Client: Which surface of the target does this antibody Fv cover? The target is an archaeal molybdopterin synthase sulfur carrier subunit.

Target sequence: MNIKIRAFGRYKDLMGKSEIKIKLKKGKTIWDVIDLLTEKYPILEKEKRFIIVSRNHTYASLETKLQDGDVITIFPPIVSGG

Starting design: VH: EVKLLESGPGLVQPSQTLSLTCTVSGFFLTDYDISWVRQPPGKGLEWIAAIDNGGSKYYNSALKSRLSINRDTSKSQVFLKMNSLQTEDTAIYFCTRSSKGSPPYYWGPGTMVTVSS VL: DIQMTQSPPSLSASLGDKVTITCQASQDIDDDLAWYQQKPGKAPRQLIRYEYPDLLGTPSRFSGSGSGRDFSFSISNVASEDIASYYCLQAYSGYTFGAGTKLEIK

The predicted pose of the binder on its target:
Amino acid sequence: MNIKIRAFGRYKDLMGKSEIKIKLKKGKTIWDVIDLLTEKYPILEKEKRFIIVSRNHTYASLETKLQDGDVITIFPPIVSGG
Amino acid sequence: EVKLLESGPGLVQPSQTLSLTCTVSGFFLTDYDISWVRQPPGKGLEWIAAIDNGGSKYYNSALKSRLSINRDTSKSQVFLKMNSLQTEDTAIYFCTRSSKGSPPYYWGPGTMVTVSS
Amino acid sequence: DIQMTQSPPSLSASLGDKVTITCQASQDIDDDLAWYQQKPGKAPRQLIRYEYPDLLGTPSRFSGSGSGRDFSFSISNVASEDIASYYCLQAYSGYTFGAGTKLEIK
């Protein structure tokens, strides 16, 4: 299934792109999307449990299952881990 | 930063048991799968064992009777034991991290194990 | 267990050539395949993965295609830094590496 990932705020600056396209096996969740992103952007590893996400313009939990064509937007946490 | 580092005995004798440790940093073992992959000198890569994020264990079917994988999540360590070593077990042993169900992306530098009299 | 048949075992190419390596799975593995480059004395580096075509930062001259049982990996415009061994890996059920392909530049 094909998924689009969009980033907001400092995550947009980190990625250097407004949108990334990925392909995932069926049965994957938003958490699995975040896991894949941390391979490219290791700084996300420290924040991954606190990342705010939306699925198709609606806030979602990290355990939400994905469907083909989903757009996942990631937002930095408002309160940093500091 | 994500790091994996293998440690082991270097030289062992045939019939002995190999004990390898993979020490990880920069992530929690409960979030990722850890695999062991070996490579005999001048030969290809062979996956031998894995422990997934939930602690489930998987073994290469040809080696399963000789293998045991375990972890200590509080120490960020994964352990591999291989019984009844033979000279054919001489290889570089790598530990790897992968996201659940995905091919490994992060690799340790490997540790050489020589099985010789 | 899934077997991966990789060919050829070695290649000799000139700079600027296009080369192709193939892997065949013993069963349908969907597109659950990755390609690794390994330089002597180093751990393998993932070049191509089903899940991350755009994220790995892999140069566009490396490409992979196929699904089901038959997969290919191509290097266009071969350069001297491409001297390495290349491996496919199936991740559909457990992990199985192909036997590898050694690329040399003549």
């Amino acid at each position: 299934m094909n998924i689009k990932i969009r980033a907001f705020g400092r995550y947009k600056d980190l990625m250097g792109k407004s949108e990334i396209k990925i392909k995932l096996k069926k049965g994957k969740t938003i958490w699995d999307v975040i896991d894949l992103l941390t391979e490219k952007y290791p700084i996300l590893e420290k924040e991954k449990r606190f990342i705010i996400v939306s699925r198709n313009h609606t806030y979602a939990s990290l355990e939400t299952k994905l469907q083909d064509g989903d757009v996942i937007t990631i937002f930095p946490p408002i309160v940093s881990g500091g | 930063e994500v790091k994996l580092l293998e440690s082991g005995p270097g030289l062992v004798q045939p019939s002995q048991t190999l004990s390898l440790t993979c020490t990880v940093s920069g992530f929690f073992l409960t979030d990722y799968d850890i695999s062991w992959v070996r490579q005999p000198p001048g030969k290809g890569l062979e996956w031998i064992a894995a422990i997934d994020n939930g602690g489930s264990k998987y073994y290469n079917s040809a080696l399963k009777s000789r293998l045991s994988i375990n972890r200590d999540t509080s120490k960020s360590q994964v352990f591999l034991k291989m019984n009844s070593l033979q000279t054919e077990d001489t290889a570089i042993y790598f530990c790897t991290r992968s996201s659940k169900g995905s091919p490994p992306y992060y690799w340790g530098p490997g540790t050489m194990v020589t099985v010789s009299s | 267990d899934i077997q991966m048949t990789q060919s050829p075992p070695s290649l000799s190419a000139s700079l600027g050539d296009k080369v192709t390596i193939t892997c065949q799975a013993s069963q349908d593995i969907d597109d659950d395949l990755a390609w690794y480059q390994q330089k002597p004395g180093k751990a393998p580096r993932q070049l191509i993965r089903y899940e991350y075509p755009d994220l790995l930062g892999t140069p566009s001259r490396f490409s992979g295609s196929g699904s089901g049982r038959d997969f290919s990996f191509s290097i266009s415009n071969v350069a001297s830094e491409d001297i390495a061994s290349y491996y496919c890996l199936q991740a559909y059920s457990g992990y199985t590496f192909g036997a590898g392909t050694k690329l040399e530049i003549k």

Consultant: The modelled site is a largely helical face with neighbouring strand and loop residues. All structures and outcomes here are computed, and none rests on a binding measurement. H: and L: mark the binder's heavy and light chains, while target residues have no prefix. Numbering runs sequentially along each chain.

Client: What do L:Leu55Phe in CDR-L2 and L:Ser93Asp in CDR-L3 do in the first trial?

Consultant: The starting design has no reliable placement on the target, so neither old residue has assignable contacts. The variant is predicted to bind worse. It is also unplaced, leaving no structural explanation.

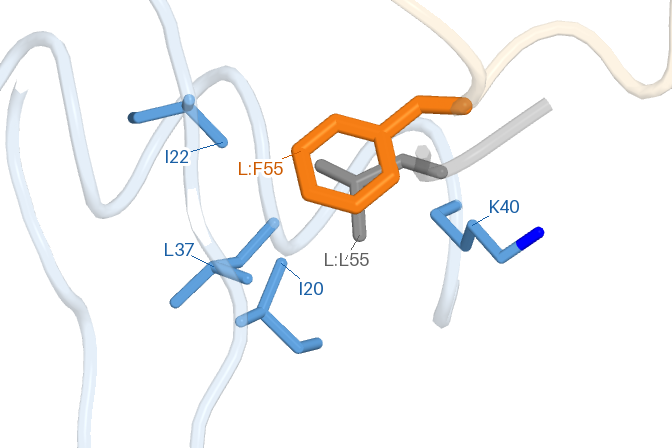
L:Leu55Phe with Ile20, Ile22, Leu37 and Lys40; close-ups show the old side chain gray, the new one orange and target residues blue. In every panel, a dashed line is a polar contact in that particular model; the discussion ignores those that don't recur across predictions.

Client: What about H:Phe28Pro in CDR-H1 with H:Ser102Glu in CDR-H3?

Consultant: Their original contacts are equally uncertain. Predicted binding is about the same, and the binder still finds no clear position. The start remains the best design so far.

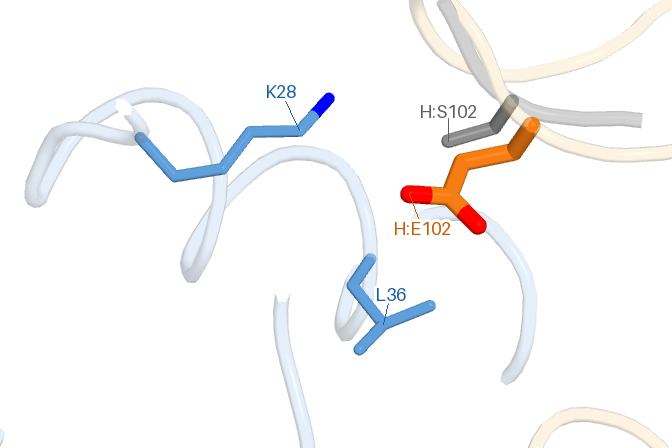
H:Ser102Glu with the target's Lys28 and Leu36.

Client: And H:Ser99His with H:Tyr105Asp, both in CDR-H3?

Consultant: Again there are no dependable contacts to begin with. This pair is predicted to bind worse and is dropped. With the pose still unresolved, I cannot say why.

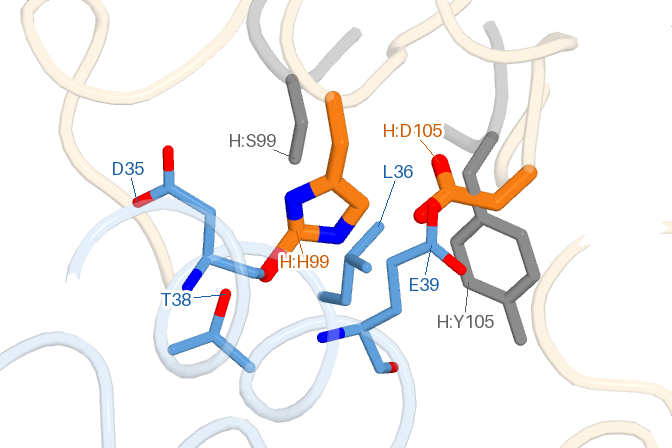
H:Ser99His and H:Tyr105Asp with the target's Asp35, Leu36, Thr38 and Glu39.

Client: How does H:Tyr32Arg in CDR-H1 fare with H:Lys57Thr in CDR-H2?

Consultant: Neither old residue has a trustworthy partner. The modelled interface improves, making this the best design so far. The binder now has a defined pose, with H:Arg32 hydrogen-bonding to Thr38 and forming a salt bridge with Glu45, although the like-charged Lys48 is close. H:Thr57 makes no lasting contact. The long, positive arginine probably anchors the loop on this helical patch, but the two swaps are not tested separately.

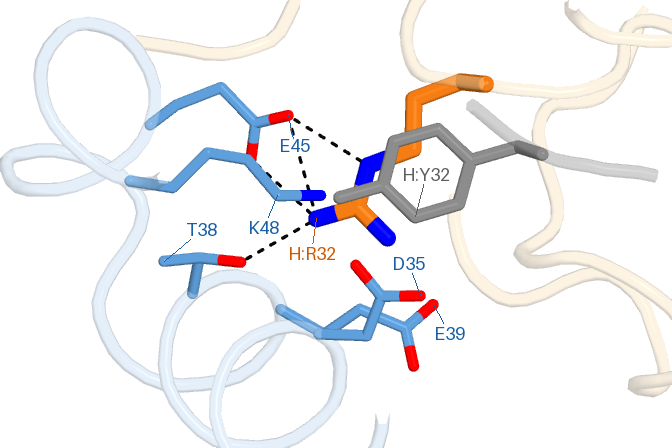
H:Tyr32Arg with the target's Asp35, Thr38, Glu39, Glu45 and Lys48.

Client: The next trial pairs L:Leu55Phe with L:Tyr92Asp in CDR-L3. What happens?

Consultant: L:Leu55 rests against Ile20, Leu36 and Lys40, with a backbone hydrogen bond to Lys40, while L:Tyr92 has no consistent partner. The variant is predicted to bind better, and both swaps carry forward.

L:Phe55 keeps only the Lys40 contacts. L:Asp92 forms a salt bridge with Lys25, as L:Asp30 and L:Asp31 lose theirs. Elsewhere, H:Asp31 meets Trp31, H:Arg32 meets Asp35, and H:Lys100 gains a backbone hydrogen bond to Lys28. The benefit may come from this wider resettling. Since L:Leu55Phe also belongs to the losing first pair, it cannot be credited alone.

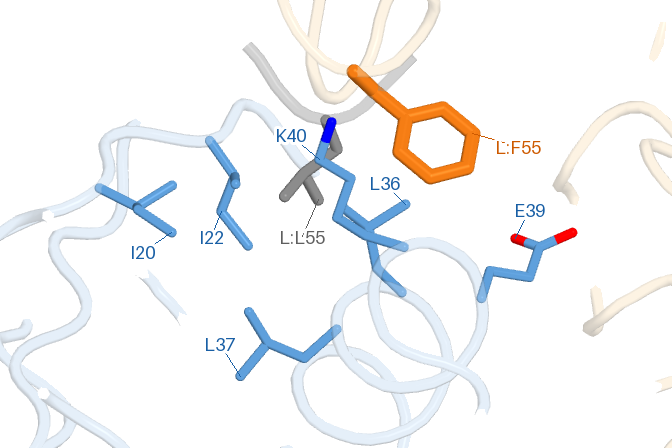
L:Leu55Phe with the target's Ile20, Ile22, Leu36, Leu37, Glu39 and Lys40.

Client: What follows from H:Asn53Thr in CDR-H2 and L:Ile29Asp in CDR-L1?

Consultant: H:Asn53 only grazes Trp31, and L:Ile29 has no stable contact. The modelled interface improves, so this becomes the best design so far. Neither new residue engages the target steadily, and the contacts do not explain the gain.

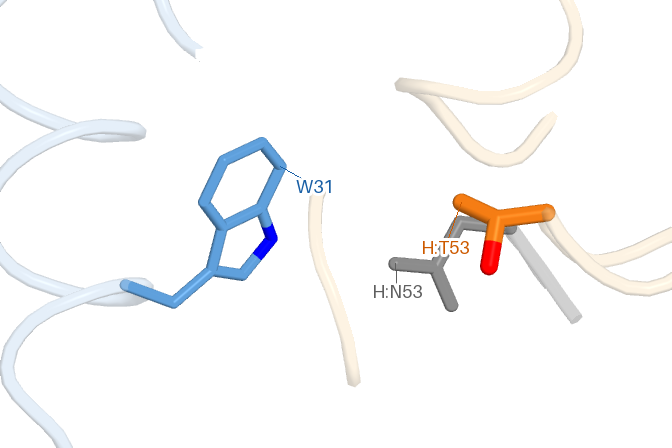
H:Asn53Thr with the target's Trp31.

Client: How about H:Phe27Leu in CDR-H1 with L:Phe55Tyr?

Consultant: H:Phe27 lies against Glu45, and L:Phe55 now against Glu39 and Lys40. This design is predicted to bind far worse and is discarded. It loses its defined pose. Leucine removes a flat ring, and tyrosine adds a hydroxyl that may be awkward to accommodate; either could be responsible.

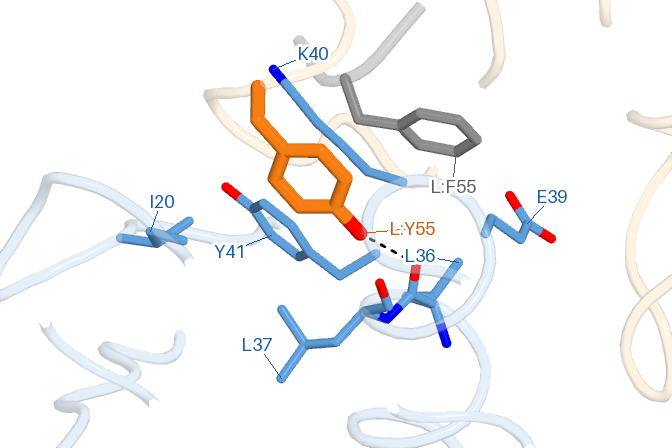
L:Phe55Tyr with the target's Ile20, Leu36, Leu37, Glu39, Lys40 and Tyr41.

Client: And H:Phe27Ile with H:Ser99Asn?

Consultant: Beforehand, H:Phe27 touches Glu45 and H:Ser99 touches Asp35. The modelled interface deteriorates, so neither swap stays. Both contacts survive, H:Asn99 adds a hydrogen bond to Glu39, and L:Phe55 reaches Leu36. However, H:Phe28 leaves Lys46, and the hydrogen bonds from H:Thr30 to Arg49 and from H:Arg32 to Asp35 disappear. H:Asp31 pairs with Lys48 but approaches the like-charged Glu45. A disturbed CDR-H1 plausibly outweighs the additions.

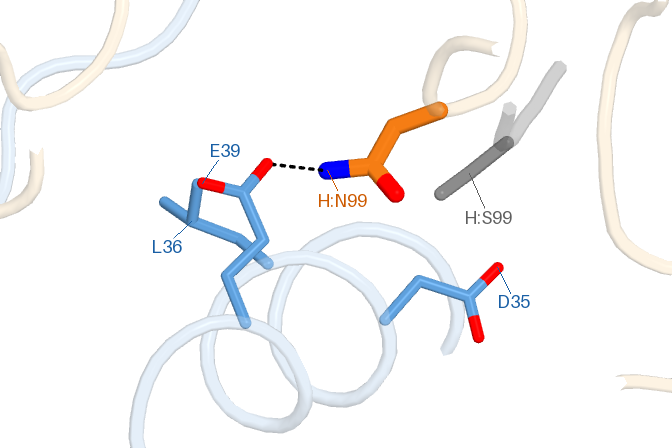
H:Ser99Asn with the target's Asp35, Leu36 and Glu39.

Client: What do H:Ser102Ala and H:Tyr106Trp do in CDR-H3?

Consultant: H:Ser102 brushes Lys28, while H:Tyr106 sits against Glu39 and hydrogen-bonds to its backbone. The pair is predicted to bind worse and is set aside. H:Ala102 has no steady partner. H:Trp106 hydrogen-bonds to Glu39 but lacks tyrosine's packing and its bond to the backbone. That fit may matter more than the new contacts of H:Arg32 with Glu39 and L:Phe55 with Leu36.

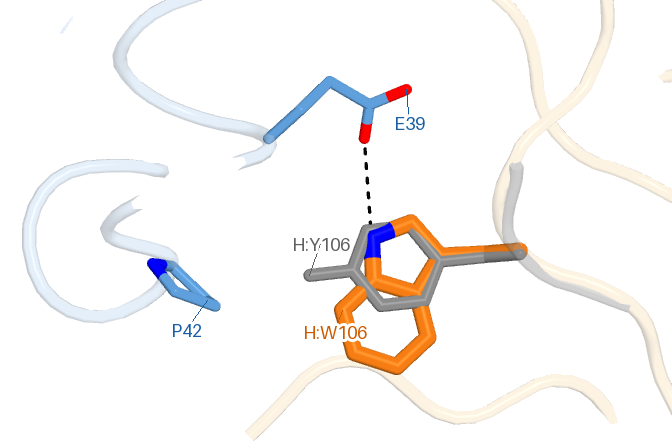
H:Tyr106Trp with the target's Glu39 and Pro42.

Client: What comes of H:Arg32Tyr together with H:Tyr105Ile?

Consultant: H:Arg32 lies along Asp35, hydrogen-bonds to that residue's backbone and to Thr38, and pairs with Glu45. H:Tyr105 leans on Glu39. The modelled interface deteriorates sharply, and the best design so far stands. No reliable pose remains. This fits an anchoring role for arginine, though losing the H:Tyr105 ring may contribute.

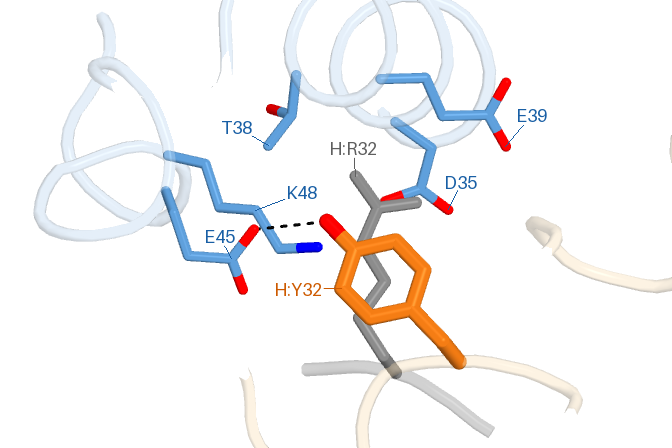
H:Arg32Tyr with the target's Asp35, Thr38, Glu39, Glu45 and Lys48.

Client: And H:Gly26Trp with H:Arg32Ile, both in CDR-H1?

Consultant: H:Gly26 skims Glu45 and Lys46, while H:Arg32 holds Asp35, Thr38 and Glu45. The variant is predicted to bind far worse and is not kept. Its placement becomes uncertain. Isoleucine's side chain offers neither charge nor hydrogen bonds, a likely cost, but the bulky tryptophan could also interfere.

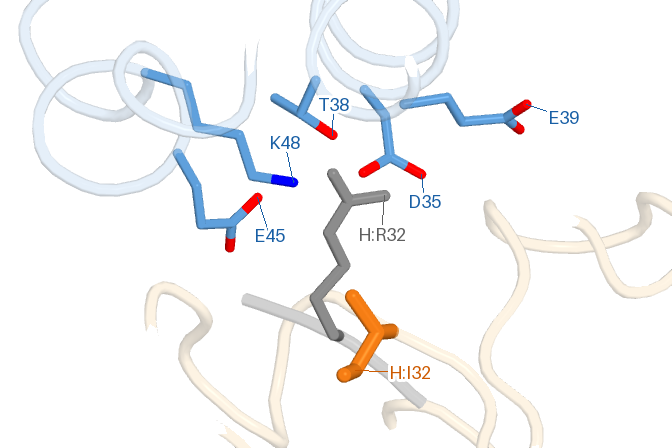
H:Arg32Ile with the target's Asp35, Thr38, Glu39, Glu45 and Lys48.

Client: How does the trial of H:Gly26Asn with L:Tyr50Gln turn out?

Consultant: The glycine makes only its faint contacts, whereas L:Tyr50, in CDR-L2, lies against Lys23 and Lys25. The modelled interface deteriorates greatly, so both swaps are dropped. H:Asn26 still only skims Glu45 and Lys46, and L:Gln50 has no stable contact. L:Glu51 also loses Leu24, and L:Tyr52 loses Ile20. The tyrosine ring may seat the whole loop by resting on the lysines' hydrocarbon stems.

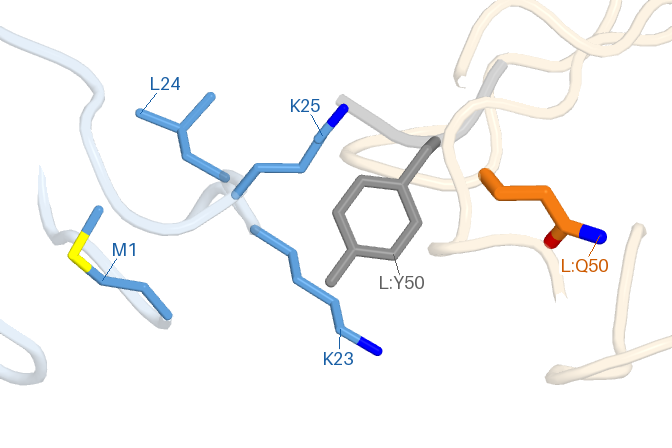
L:Tyr50Gln with the target's Met1, Lys23, Leu24 and Lys25.

Client: What about H:Gly26Phe and L:Tyr50Trp at those same positions?

Consultant: Again the glycine is near Glu45 and Lys46, and the tyrosine spans Lys23 and Lys25. This pair is predicted to bind far worse and is left behind. H:Phe26 adds no real contact, and L:Trp50 retains only Lys23. Ring shape may matter, but every replacement of H:Gly26 accompanies a large loss, so glycine's backbone freedom could matter too.

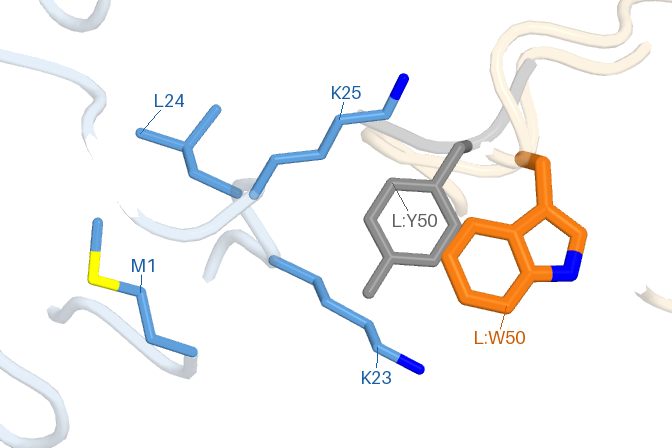
L:Tyr50Trp with the target's Met1, Lys23, Leu24 and Lys25.

Client: What happens with L:Leu33Asp in CDR-L1 and L:Glu51Asp in CDR-L2?

Consultant: L:Leu33 has no regular target contact. L:Glu51 touches Leu24, Lys25 and Leu36, hydrogen-bonds to the Lys25 backbone and forms a salt bridge with Lys28. The modelled interface deteriorates severely, and neither swap is retained.

L:Asp51 keeps only Leu24, and L:Tyr52 loses Ile20. New salt bridges, from L:Asp33 and L:Asp29 to Lys25 and from L:Asp32 to Lys28, do not compensate. Aspartate is probably too short to replace glutamate, and a charge at L:33, normally an inward-facing position, may unsettle its loop.

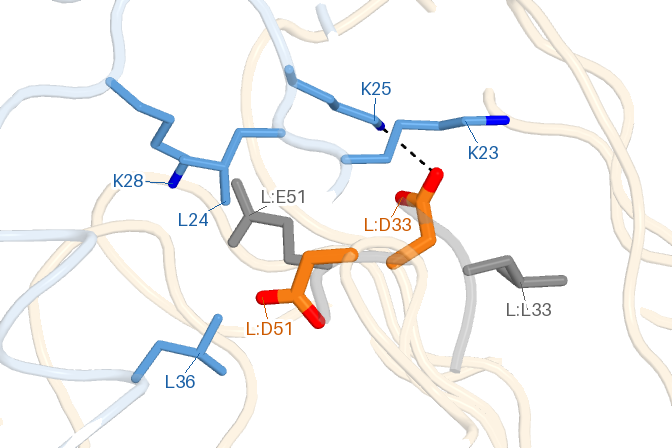
L:Glu51Asp and L:Leu33Asp with the target's Lys23, Leu24, Lys25, Lys28 and Leu36.

Client: And H:Phe28Val with the framework swap L:Arg49Gly?

Consultant: H:Phe28 rests on Lys46, and L:Arg49 forms a salt bridge with Glu39. The result is predicted to bind far worse and is not adopted. The binder no longer settles reliably, perhaps through losing the ring, the charge pair or both.

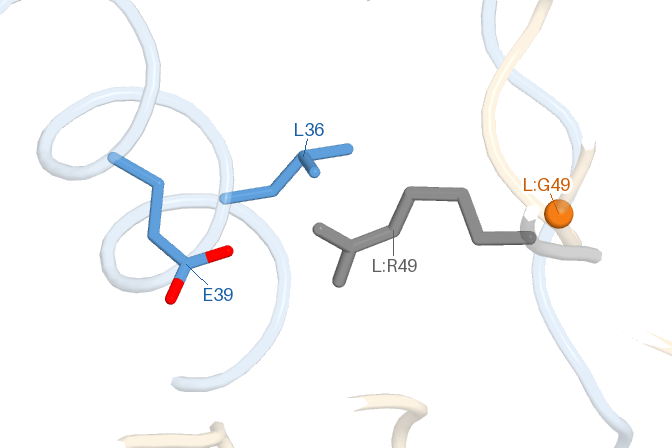
L:Arg49Gly with the target's Leu36 and Glu39.

Client: Where does that leave the design?

Consultant: The overall best comes from the sixth trial and carries H:Tyr32Arg, H:Asn53Thr, H:Lys57Thr, L:Ile29Asp, L:Leu55Phe and L:Tyr92Asp. It is predicted to bind far better than the start, with moderate confidence in its interface.

Final design: VH: EVKLLESGPGLVQPSQTLSLTCTVSGFFLTDRDISWVRQPPGKGLEWIAAIDTGGSTYYNSALKSRLSINRDTSKSQVFLKMNSLQTEDTAIYFCTRSSKGSPPYYWGPGTMVTVSS VL: DIQMTQSPPSLSASLGDKVTITCQASQDDDDDLAWYQQKPGKAPRQLIRYEYPDFLGTPSRFSGSGSGRDFSFSISNVASEDIASYYCLQADSGYTFGAGTKLEIK

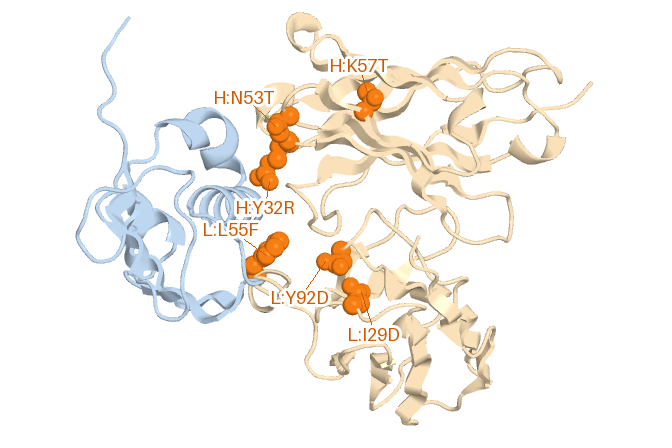
The whole final complex, with the target pale blue, the binder pale orange and side chains that differ from the start as orange spheres.

Client: What does this target want from a binder?

Consultant: The predictions favor well-placed opposite charges surrounded by aromatic rings. The acidic helical patch takes arginines: H:Arg32 and H:Arg97 at Glu45, and L:Arg49 at Glu39. The basic loop takes acids: L:Asp32 at Lys25, and the longer L:Glu51 at Lys28. H:Asp31 similarly pairs with Arg49.

The favored rings lie mostly against long charged side chains: H:Phe27 on Glu45, H:Phe28 on Lys46, H:Tyr105 and H:Tyr106 on Glu39, L:Tyr50 on Lys23 and Lys25, and L:Phe55 on Glu39 and Lys40. L:Tyr52 covers the hydrophobic Ile20, Ile22 and Leu36.

Because the swaps come in pairs, individual roles remain inferences. Still, the predictions argue against removing H:Arg32 or L:Arg49, shortening L:Glu51, replacing H:Gly26, or shrinking or enlarging the tested rings. They favor preserving this fit over adding hydrogen bonds or salt bridges at its expense.